Mutating a minibinder against a Selaginella protein kinase

The target is a non-specific serine/threonine protein kinase from Selaginella moellendorffii.

Target sequence: MDVVRVFTYPELHTATKAFSKKIASGGFGTVFEGILSDGSKVPVKRLETFSSQGYKQFKAEVGAIRSIHHKNLVRLKGFCSQESHHFLVYEYVPNGLLDKWIYKPLEELNWDTRFRIVEEIAQGIRYLHEECSTRVLHLDIKPQNILLDENFGVKIADFGLSRMVEQGDLSDVMTMIRGTPGHMR

Starting binder: DSIDKLLDIFRKLLNKNPEVAKNFLKLFEFLIKNSDDDSEEAKELKKHIEKFEKIVKERIKRR

The predicted pose of the binder on its target:
């Protein structure tokens, strides 16, 4: 079982070069490119507002990652929650979002790869519906939520939304956030 | 073989969560249909997509 790391704000500020390079943005946050001190590349998601929706997103994703582990789901490497700063740090997925690949010709993305992508998406969805505790239920399956690794393997993102908050898991998520190393599960 | 496994996953998903099954099918169609390939493999996959579409339409219409 991998340990979810707690990052400090100065650490992430340094890693992202003052949040200088945006690689994505959405309704609940902005994703920046980060390079940790060991040279590893990580996407760093900052919640755009300290709003109930932004905080719900943070808690839902942290809560969801605690209960799930699958090769076709993006892995949370850690988080930062210091004062008004809320960040999620994910594994780097080098070929990016499926939506930039979906119109490519067969010479760049052949049939075998396209079919394997479909199979791996199905496996990730099956895991979330059959092997998880049902707390992670609101999926928006679209090309913008599918990442591709170096072998064009699927990593589904954005799977921890809203359901956790609506079911009143707020205290569990707050405990996990404040319960720092040794209490993360 | 691989298509049979995918069909089984889809049927189970359709029973548990029709909305996610519908969205998955849309993505499947989009990924396969937006290639310009008319190969034998592509034609066979498109036939399976049509079968999936029919199953989803019948399941949703019964609501």
């Amino acid at each position: 079982m991998d340990v979810v790391r707690v990052f400090t704000y100065p650490e992430l500020h340094t890693a992202t070069k003052a949040f200088s390079k945006k690689i994505a943005s959405g309704g609940f946050g902005t994703v920046f490119e980060g390079i940790l001190s060991d040279g590893s590349k990580v996407p760093v998601k900052r919640l755009e507002t300290f709003s109930s929706q932004g905080y719900k997103q943070f808690k839902a994703e942290v809560g969801a990652i605690r209960s799930i582990h699958h090769k076709n789901l993006v892995r949370l490497k850690g988080f930062c929650s210091q004062e008004s700063h809320h960040f999620l740090v994910y594994e780097y997925v080098p070929n990016g979002l499926l939506d930039k690949w979906i119109y490519k010709p067969l010479e760049e993305l052949n049939w075998d790869t396209r079919f394997r992508i479909v199979e791996e998406i199905a496996q990730g969805i099956r895991y979330l519906h059959e092997e998880c505790s049902t707390r992670v239920l609101h999926l928006d399956i679209k090309p913008q939520n599918i990442l591709l690794d170096e072998n064009f393997g699927v990593k589904i993102a954005d799977f921890g939304l809203s359901r956790m908050v609506e079911q009143g898991d707020l205290s569990d998520v707050m405990t996990m956030i404040r319960g720092t190393p040794g209490h993360m599960r | 073989d691989s298509i049979d496994k995918l069909l089984d996953i889809f049927r189970k998903l359709l029973n548990k969560n029709p909305e996610v099954a519908k969205n998955f099918l849309k993505l499947f169609e989009f990924l396969i249909k937006n290639s310009d390939d008319d190969s034998e493999e592509a034609k066979e996959l498109k036939k399976h997509i049509e079968k999936f579409e029919k199953i989803v339409k019948e399941r949703i219409k019964r609501r």

However plausible they seem, all the structures and binding effects described here are computed, and none has been measured.

Trial 1. The starting binder is the first incumbent, meaning the best design so far. What does L13I, in its first helix, do?

Result: L13I is predicted to strengthen binding and is carried forward. Leucine lies against target I125 and H129, whereas isoleucine touches A122 and I125. Binder K16 picks up H129, and binder S2 loses its hydrogen bond to target E119. Branching nearer the backbone may fit this target helix better while keeping the contact hydrophobic.

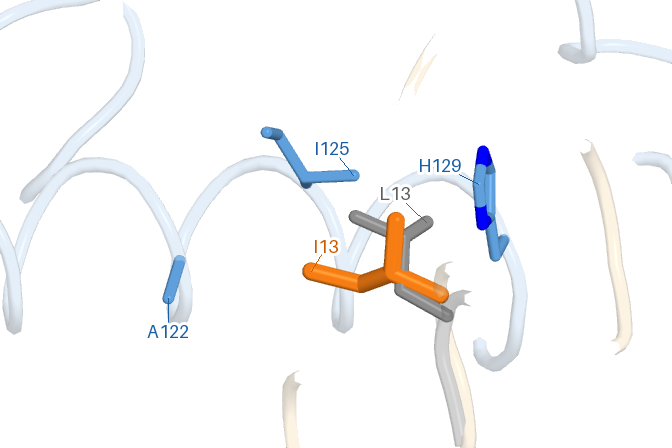
L13I near target A122, I125 and H129, with the old binder laid onto the new pose, the old side chain gray, the new one orange and target residues blue. Here and below, any dashes link polar atoms that lie close in one sampled model; a bond that most other predictions lack is treated as absent in the text.

Trial 2. How does the binder fare with K26R in helix 2, plus E41Q and L45E in helix 3?

Result: It is far less likely to bind, by the model, and the incumbent stays. Position 26 has no stable target contact either way. Q41 gives up the contact with target W111, and E45 keeps W111 but loses F115. A charge in place of leucine beside two aromatic rings is a plausible cause, though L45E is not tested alone.

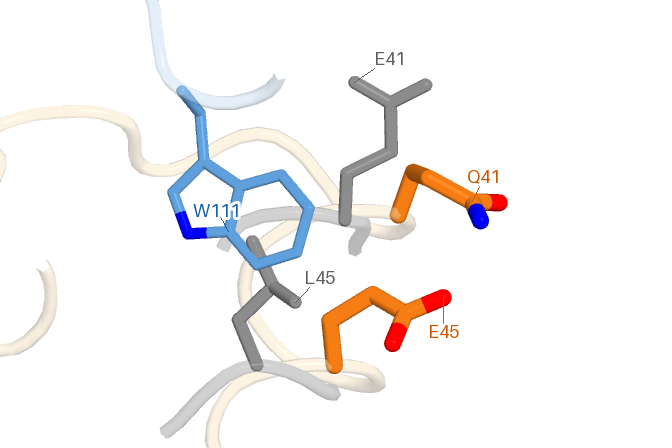
L45E and E41Q with target W111, the old binder overlaid on the new pose.

Trial 3. What follows from F24Q in binder helix 2?

Result: Predicted binding weakens greatly, so F24 stays. In the incumbent, its ring rests on a hydrophobic patch formed by target V118, I121, A122 and I125. The mutant cannot be placed reliably, so its contacts are unknown, but a smaller, polar glutamine would probably cover that patch poorly.

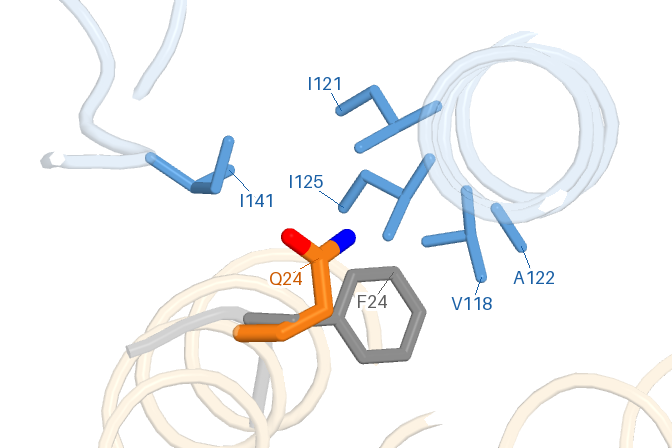
F24Q with target V118, I121, A122, I125 and I141.

Trial 4. What is the effect of L27I, one turn further along that helix?

Result: By the model, this design is more likely to bind, and it becomes the incumbent. Both side chains touch target I121 and P143, but in this pose isoleucine trades L98 for the loop residues I141 and K142. Since the two are isomers, the gain probably comes from a shape that better matches the loop.

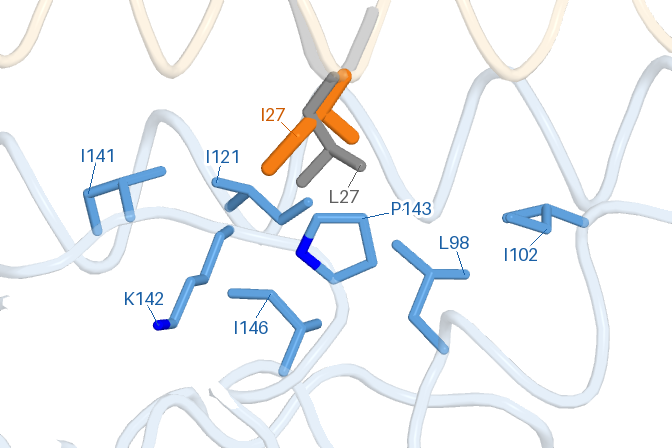
L27I among target L98, I102, I121, I141, K142, P143 and I146.

Trial 5. What happens when the binder takes N34I and D36Y in helix 2 and E41I in helix 3?

Result: The trio is predicted to weaken binding sharply and is dropped. In the incumbent, N34 touches target Y103, D36 touches target L106, and E41 lies against target W111 and hydrogen bonds to it. Isoleucine's side chain cannot make that bond, which may contribute. With three mutations and no trustworthy pose, however, the cause remains open.

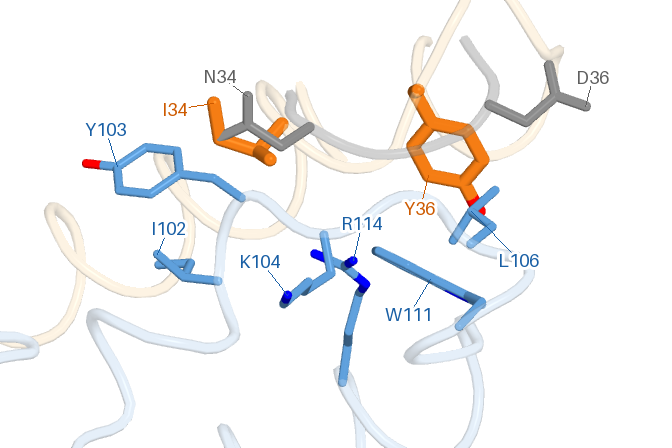
N34I and D36Y with target I102, Y103, K104, L106, W111 and R114.

Trial 6. How does the single binder mutation N34A compare with the incumbent?

Result: The mutant is less likely to bind, by the model, and N34 is retained. Both residues contact target Y103, so the contacts do not explain the decline. The longer, polar amide may simply suit this spot better than a methyl group.

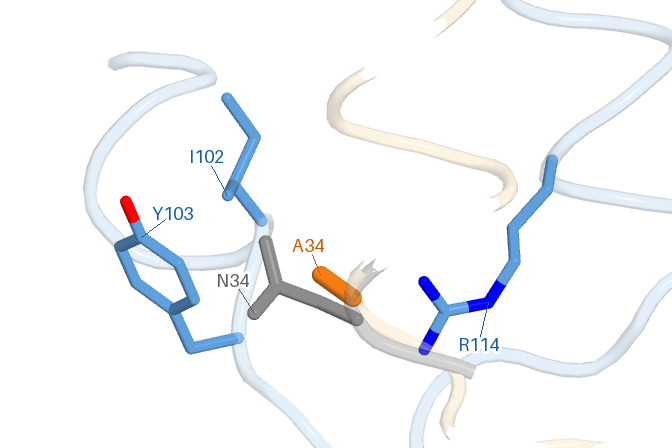
N34A beside target I102, Y103 and R114.

Trial 7. What comes of L31W in binder helix 2?

Result: Much weaker binding is predicted, and the incumbent stands. Leucine touches target I102 and makes a backbone hydrogen bond to target R114. Tryptophan reaches target L98, I102, L109, W111, R114, I117 and V118, and replaces that bond with one to the backbone of I102. Meanwhile, binder I27 loses target I141. The bulky ring may disturb how the helix sits, so touching more residues need not mean fitting better.

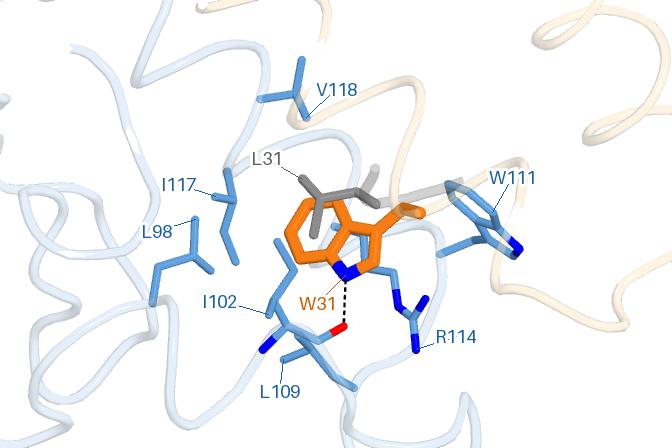
L31W among target L98, I102, L109, W111, R114, I117 and V118.

Trial 8. How does the binder respond to L6Y in helix 1?

Result: It becomes far less likely to bind, by the model, so L6 stays. Leucine sits against target F115 and V118, while the tyrosine variant yields no dependable pose. A longer, rigid side chain ending in a hydroxyl may be hard to accommodate on this nonpolar surface.

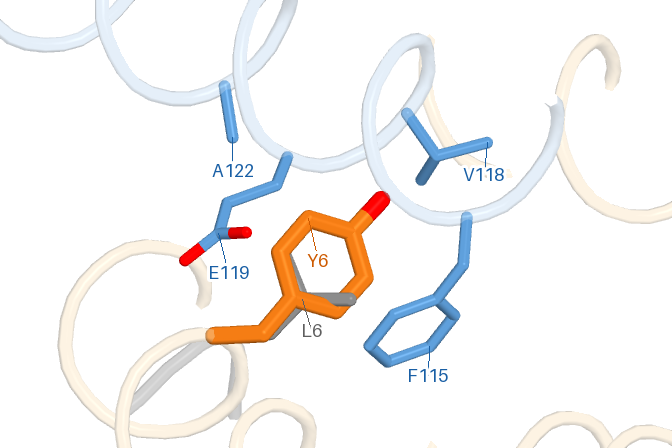
L6Y with target F115, V118, E119 and A122.

Trial 9. What does N23D do in binder helix 2?

Result: Predicted binding is essentially unchanged, and the incumbent is kept. Aspartate preserves the contact with target I141 but brings a negative charge near target D140. Any repulsion appears small or offset, perhaps because water screens the charges.

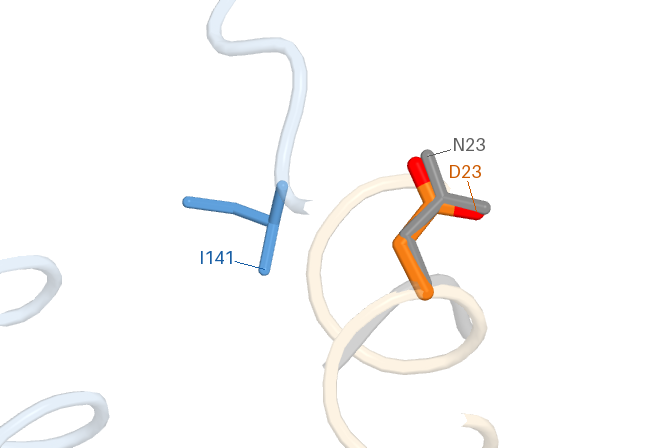
N23D next to target I141.

Trial 10. What if the binder combines N17L, in the loop after helix 1, with V20A and I32V in helix 2?

Result: The combination is predicted to weaken binding and is set aside. N17 hydrogen bonds to the backbone of target L137, whereas leucine leans on target H129. Position 20 exchanges target I125 for L139, and position 32 keeps target W111. The lost bond or the reduced cover of I125 could be responsible, but the trial cannot separate them.

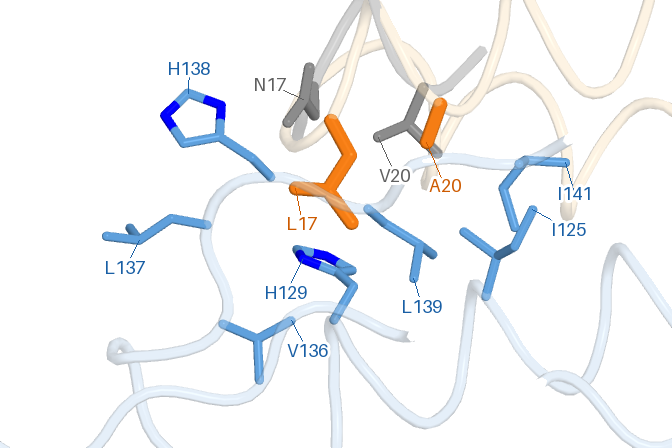
V20A and N17L with target I125, H129, V136, L137, H138, L139 and I141.

Trial 11. How do N23G and F30Q in binder helix 2 perform alongside E41Q in helix 3?

Result: Together they make the design more likely to bind, by the model, and all three join the incumbent. G23 only grazes target I141. Q30 keeps target I102 and adds Y103, while Q41 preserves both the contact and the hydrogen bond with target W111. Binder I13 also gains target H129. Glutamine may suit the partly polar surroundings of Y103, though no single mutation can be credited. E41Q also appears in trial 2, so it is evidently tolerable in at least some combinations.

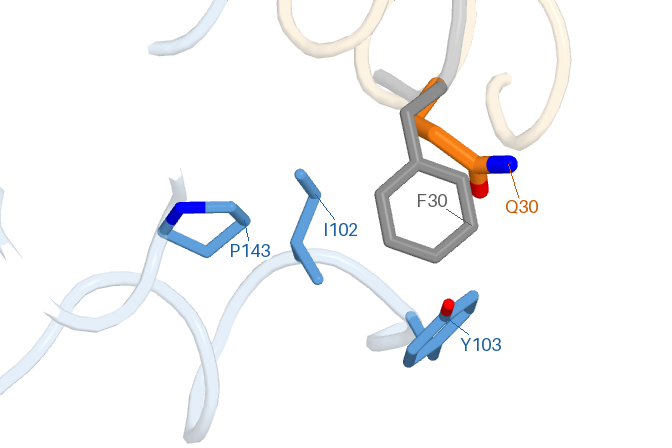
F30Q near target I102, Y103 and P143.

Trial 12. What is the outcome of S2A in binder helix 1 with F28I and I32V in helix 2?

Result: The set is predicted to strengthen binding and is carried forward. Each smaller side chain keeps its target partner: F115 for A2, V118 for I28 and W111 for V32. Elsewhere, binder S39 now touches and hydrogen bonds to target W111, binder Q41 gains target F115, and binder L31 loses target I117. Trimming bulk may let the binder settle differently around W111. I32V also appears in trial 10, and its own effect remains unknown.

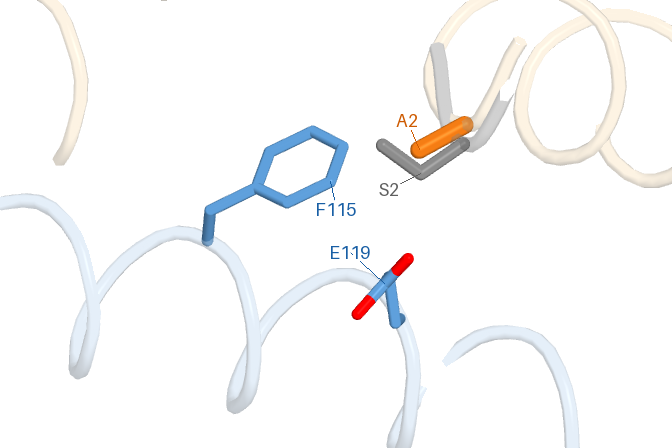
S2A with target F115 and E119.

Trial 13. What happens with A2V, D38Y and L45Y, one in each binder helix?

Result: This design is less likely to bind, by the model, and is not kept. V2 touches target E119 as well as F115. Y38 lacks the contact that aspartate makes with target L106, while Y45 retains target W111 and F115. Binder D37 takes over the W111 hydrogen bond from binder S39, and binder N34 replaces Q30 against target Y103. These exchanges suggest a less favorable seating but single out no mutation.

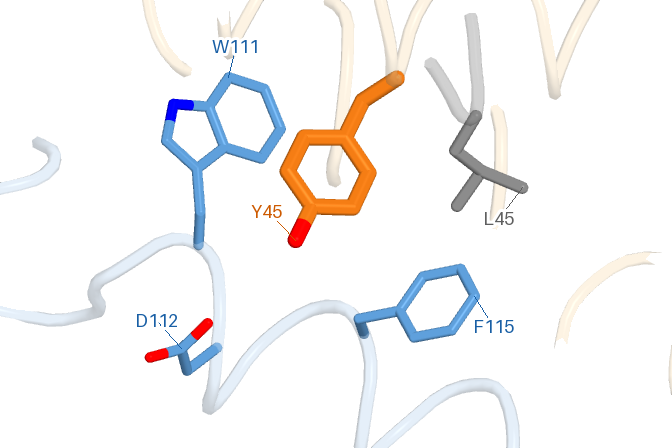
L45Y with target W111, D112 and F115, the old binder overlaid on the new pose.

Trial 14. How does A42M in binder helix 3 turn out?

Result: A42M is predicted to weaken binding greatly, so alanine stays. Either residue touches target W111, but distant contacts in helix 1 change. Binder I3, I9 and I13 lose target F115, R126 and H129, respectively. The gains, including a salt bridge from binder K5 to target E119, apparently do not compensate. Methionine may act as a wedge against W111 and shift the whole binder.

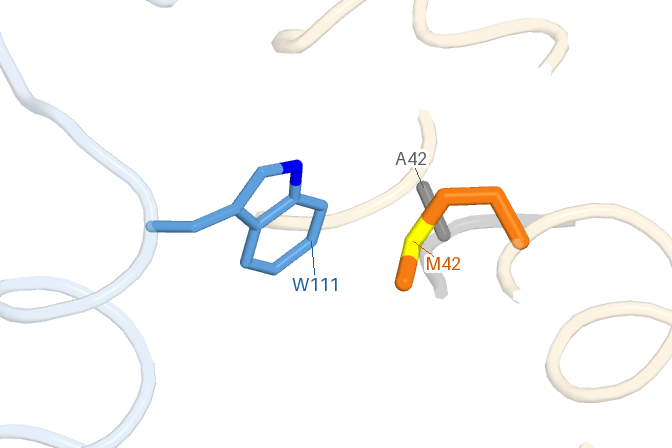
A42M beside target W111, with the old binder superimposed on the new pose.

Trial 15. What does the binder make of L6Y in helix 1 together with A42F and L45A in helix 3?

Result: By the model it is much less likely to bind, and the incumbent remains. Y6 leaves target F115 and V118 to touch and hydrogen bond to E119. F42 keeps target W111, as does A45, which loses F115. Binder A2 also loses target F115, and binder S39 lets go of target W111. Uncovering F115 may be costly, and the outcome agrees with trials 8 and 14, although the blame cannot be apportioned.

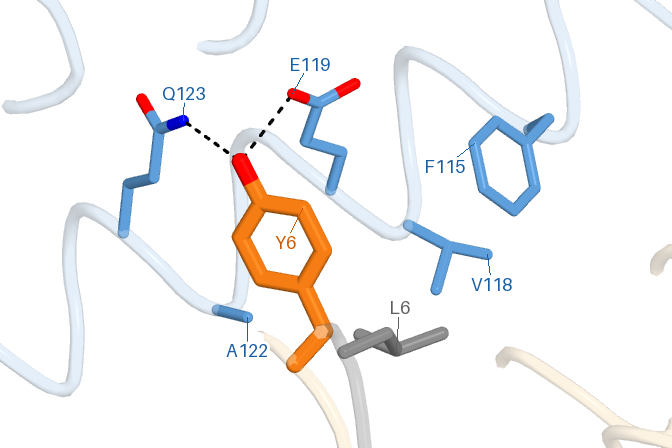
L6Y with target F115, V118, E119, A122 and Q123.

Trial 16. What is the effect of I27W in binder helix 2?

Result: Predicted binding is far weaker, and I27 is retained. Tryptophan touches the same target residues as the incumbent's isoleucine (L98, I121, I141, K142 and P143) and adds I146, while binder V20 loses target L139. This pocket accepts leucine and favors isoleucine, so the large ring probably overfills it.

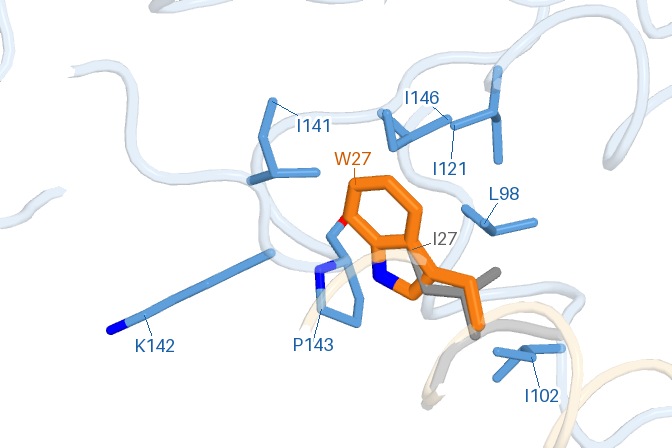
I27W among target L98, I102, I121, I141, K142, P143 and I146.

The best design overall is the incumbent from trial 12, carrying S2A, L13I, N23G, L27I, F28I, F30Q, I32V and E41Q. By the model it is far more likely to bind than the starting binder, and its interface is predicted with confidence.

Final binder: DAIDKLLDIFRKILNKNPEVAKGFLKIIEQLVKNSDDDSEQAKELKKHIEKFEKIVKERIKRR

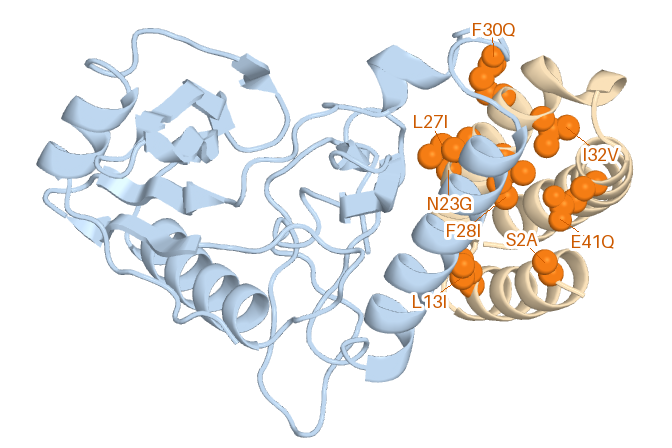
The whole final complex, with the target pale blue, the binder pale orange and side chains that differ from the start as orange spheres.

The predictions favor a binder that covers the target's hydrophobic helical face, from W111 to I125, with closely sized side chains. At the center, they favor phenylalanine at binder position 24 over target V118, I121, A122 and I125, isoleucine at 27 against the target's I141 to P143 loop, and leucine at 31 beside target I102 and R114. In binder helix 1, they favor leucine at 6 on target F115 and V118, and isoleucine at 13 on target I125.

Around target W111, the preferred binder has a small alanine at 42. Evidence from combined mutations also supports leucine at 45, modest aliphatic residues at 28 and 32, and hydrogen bonds from S39 and Q41. Toward the edges, the favored binder has polar N17, Q30 and N34, with V20 adding hydrophobic cover, though of these only N34 is tested alone.

The predictions argue against bulky replacements at binder positions 6, 27, 31 and 42, a polar residue at 24 and, less certainly, a charge at 45. On this target they reward a side chain that fits its space over one that merely reaches more neighbors.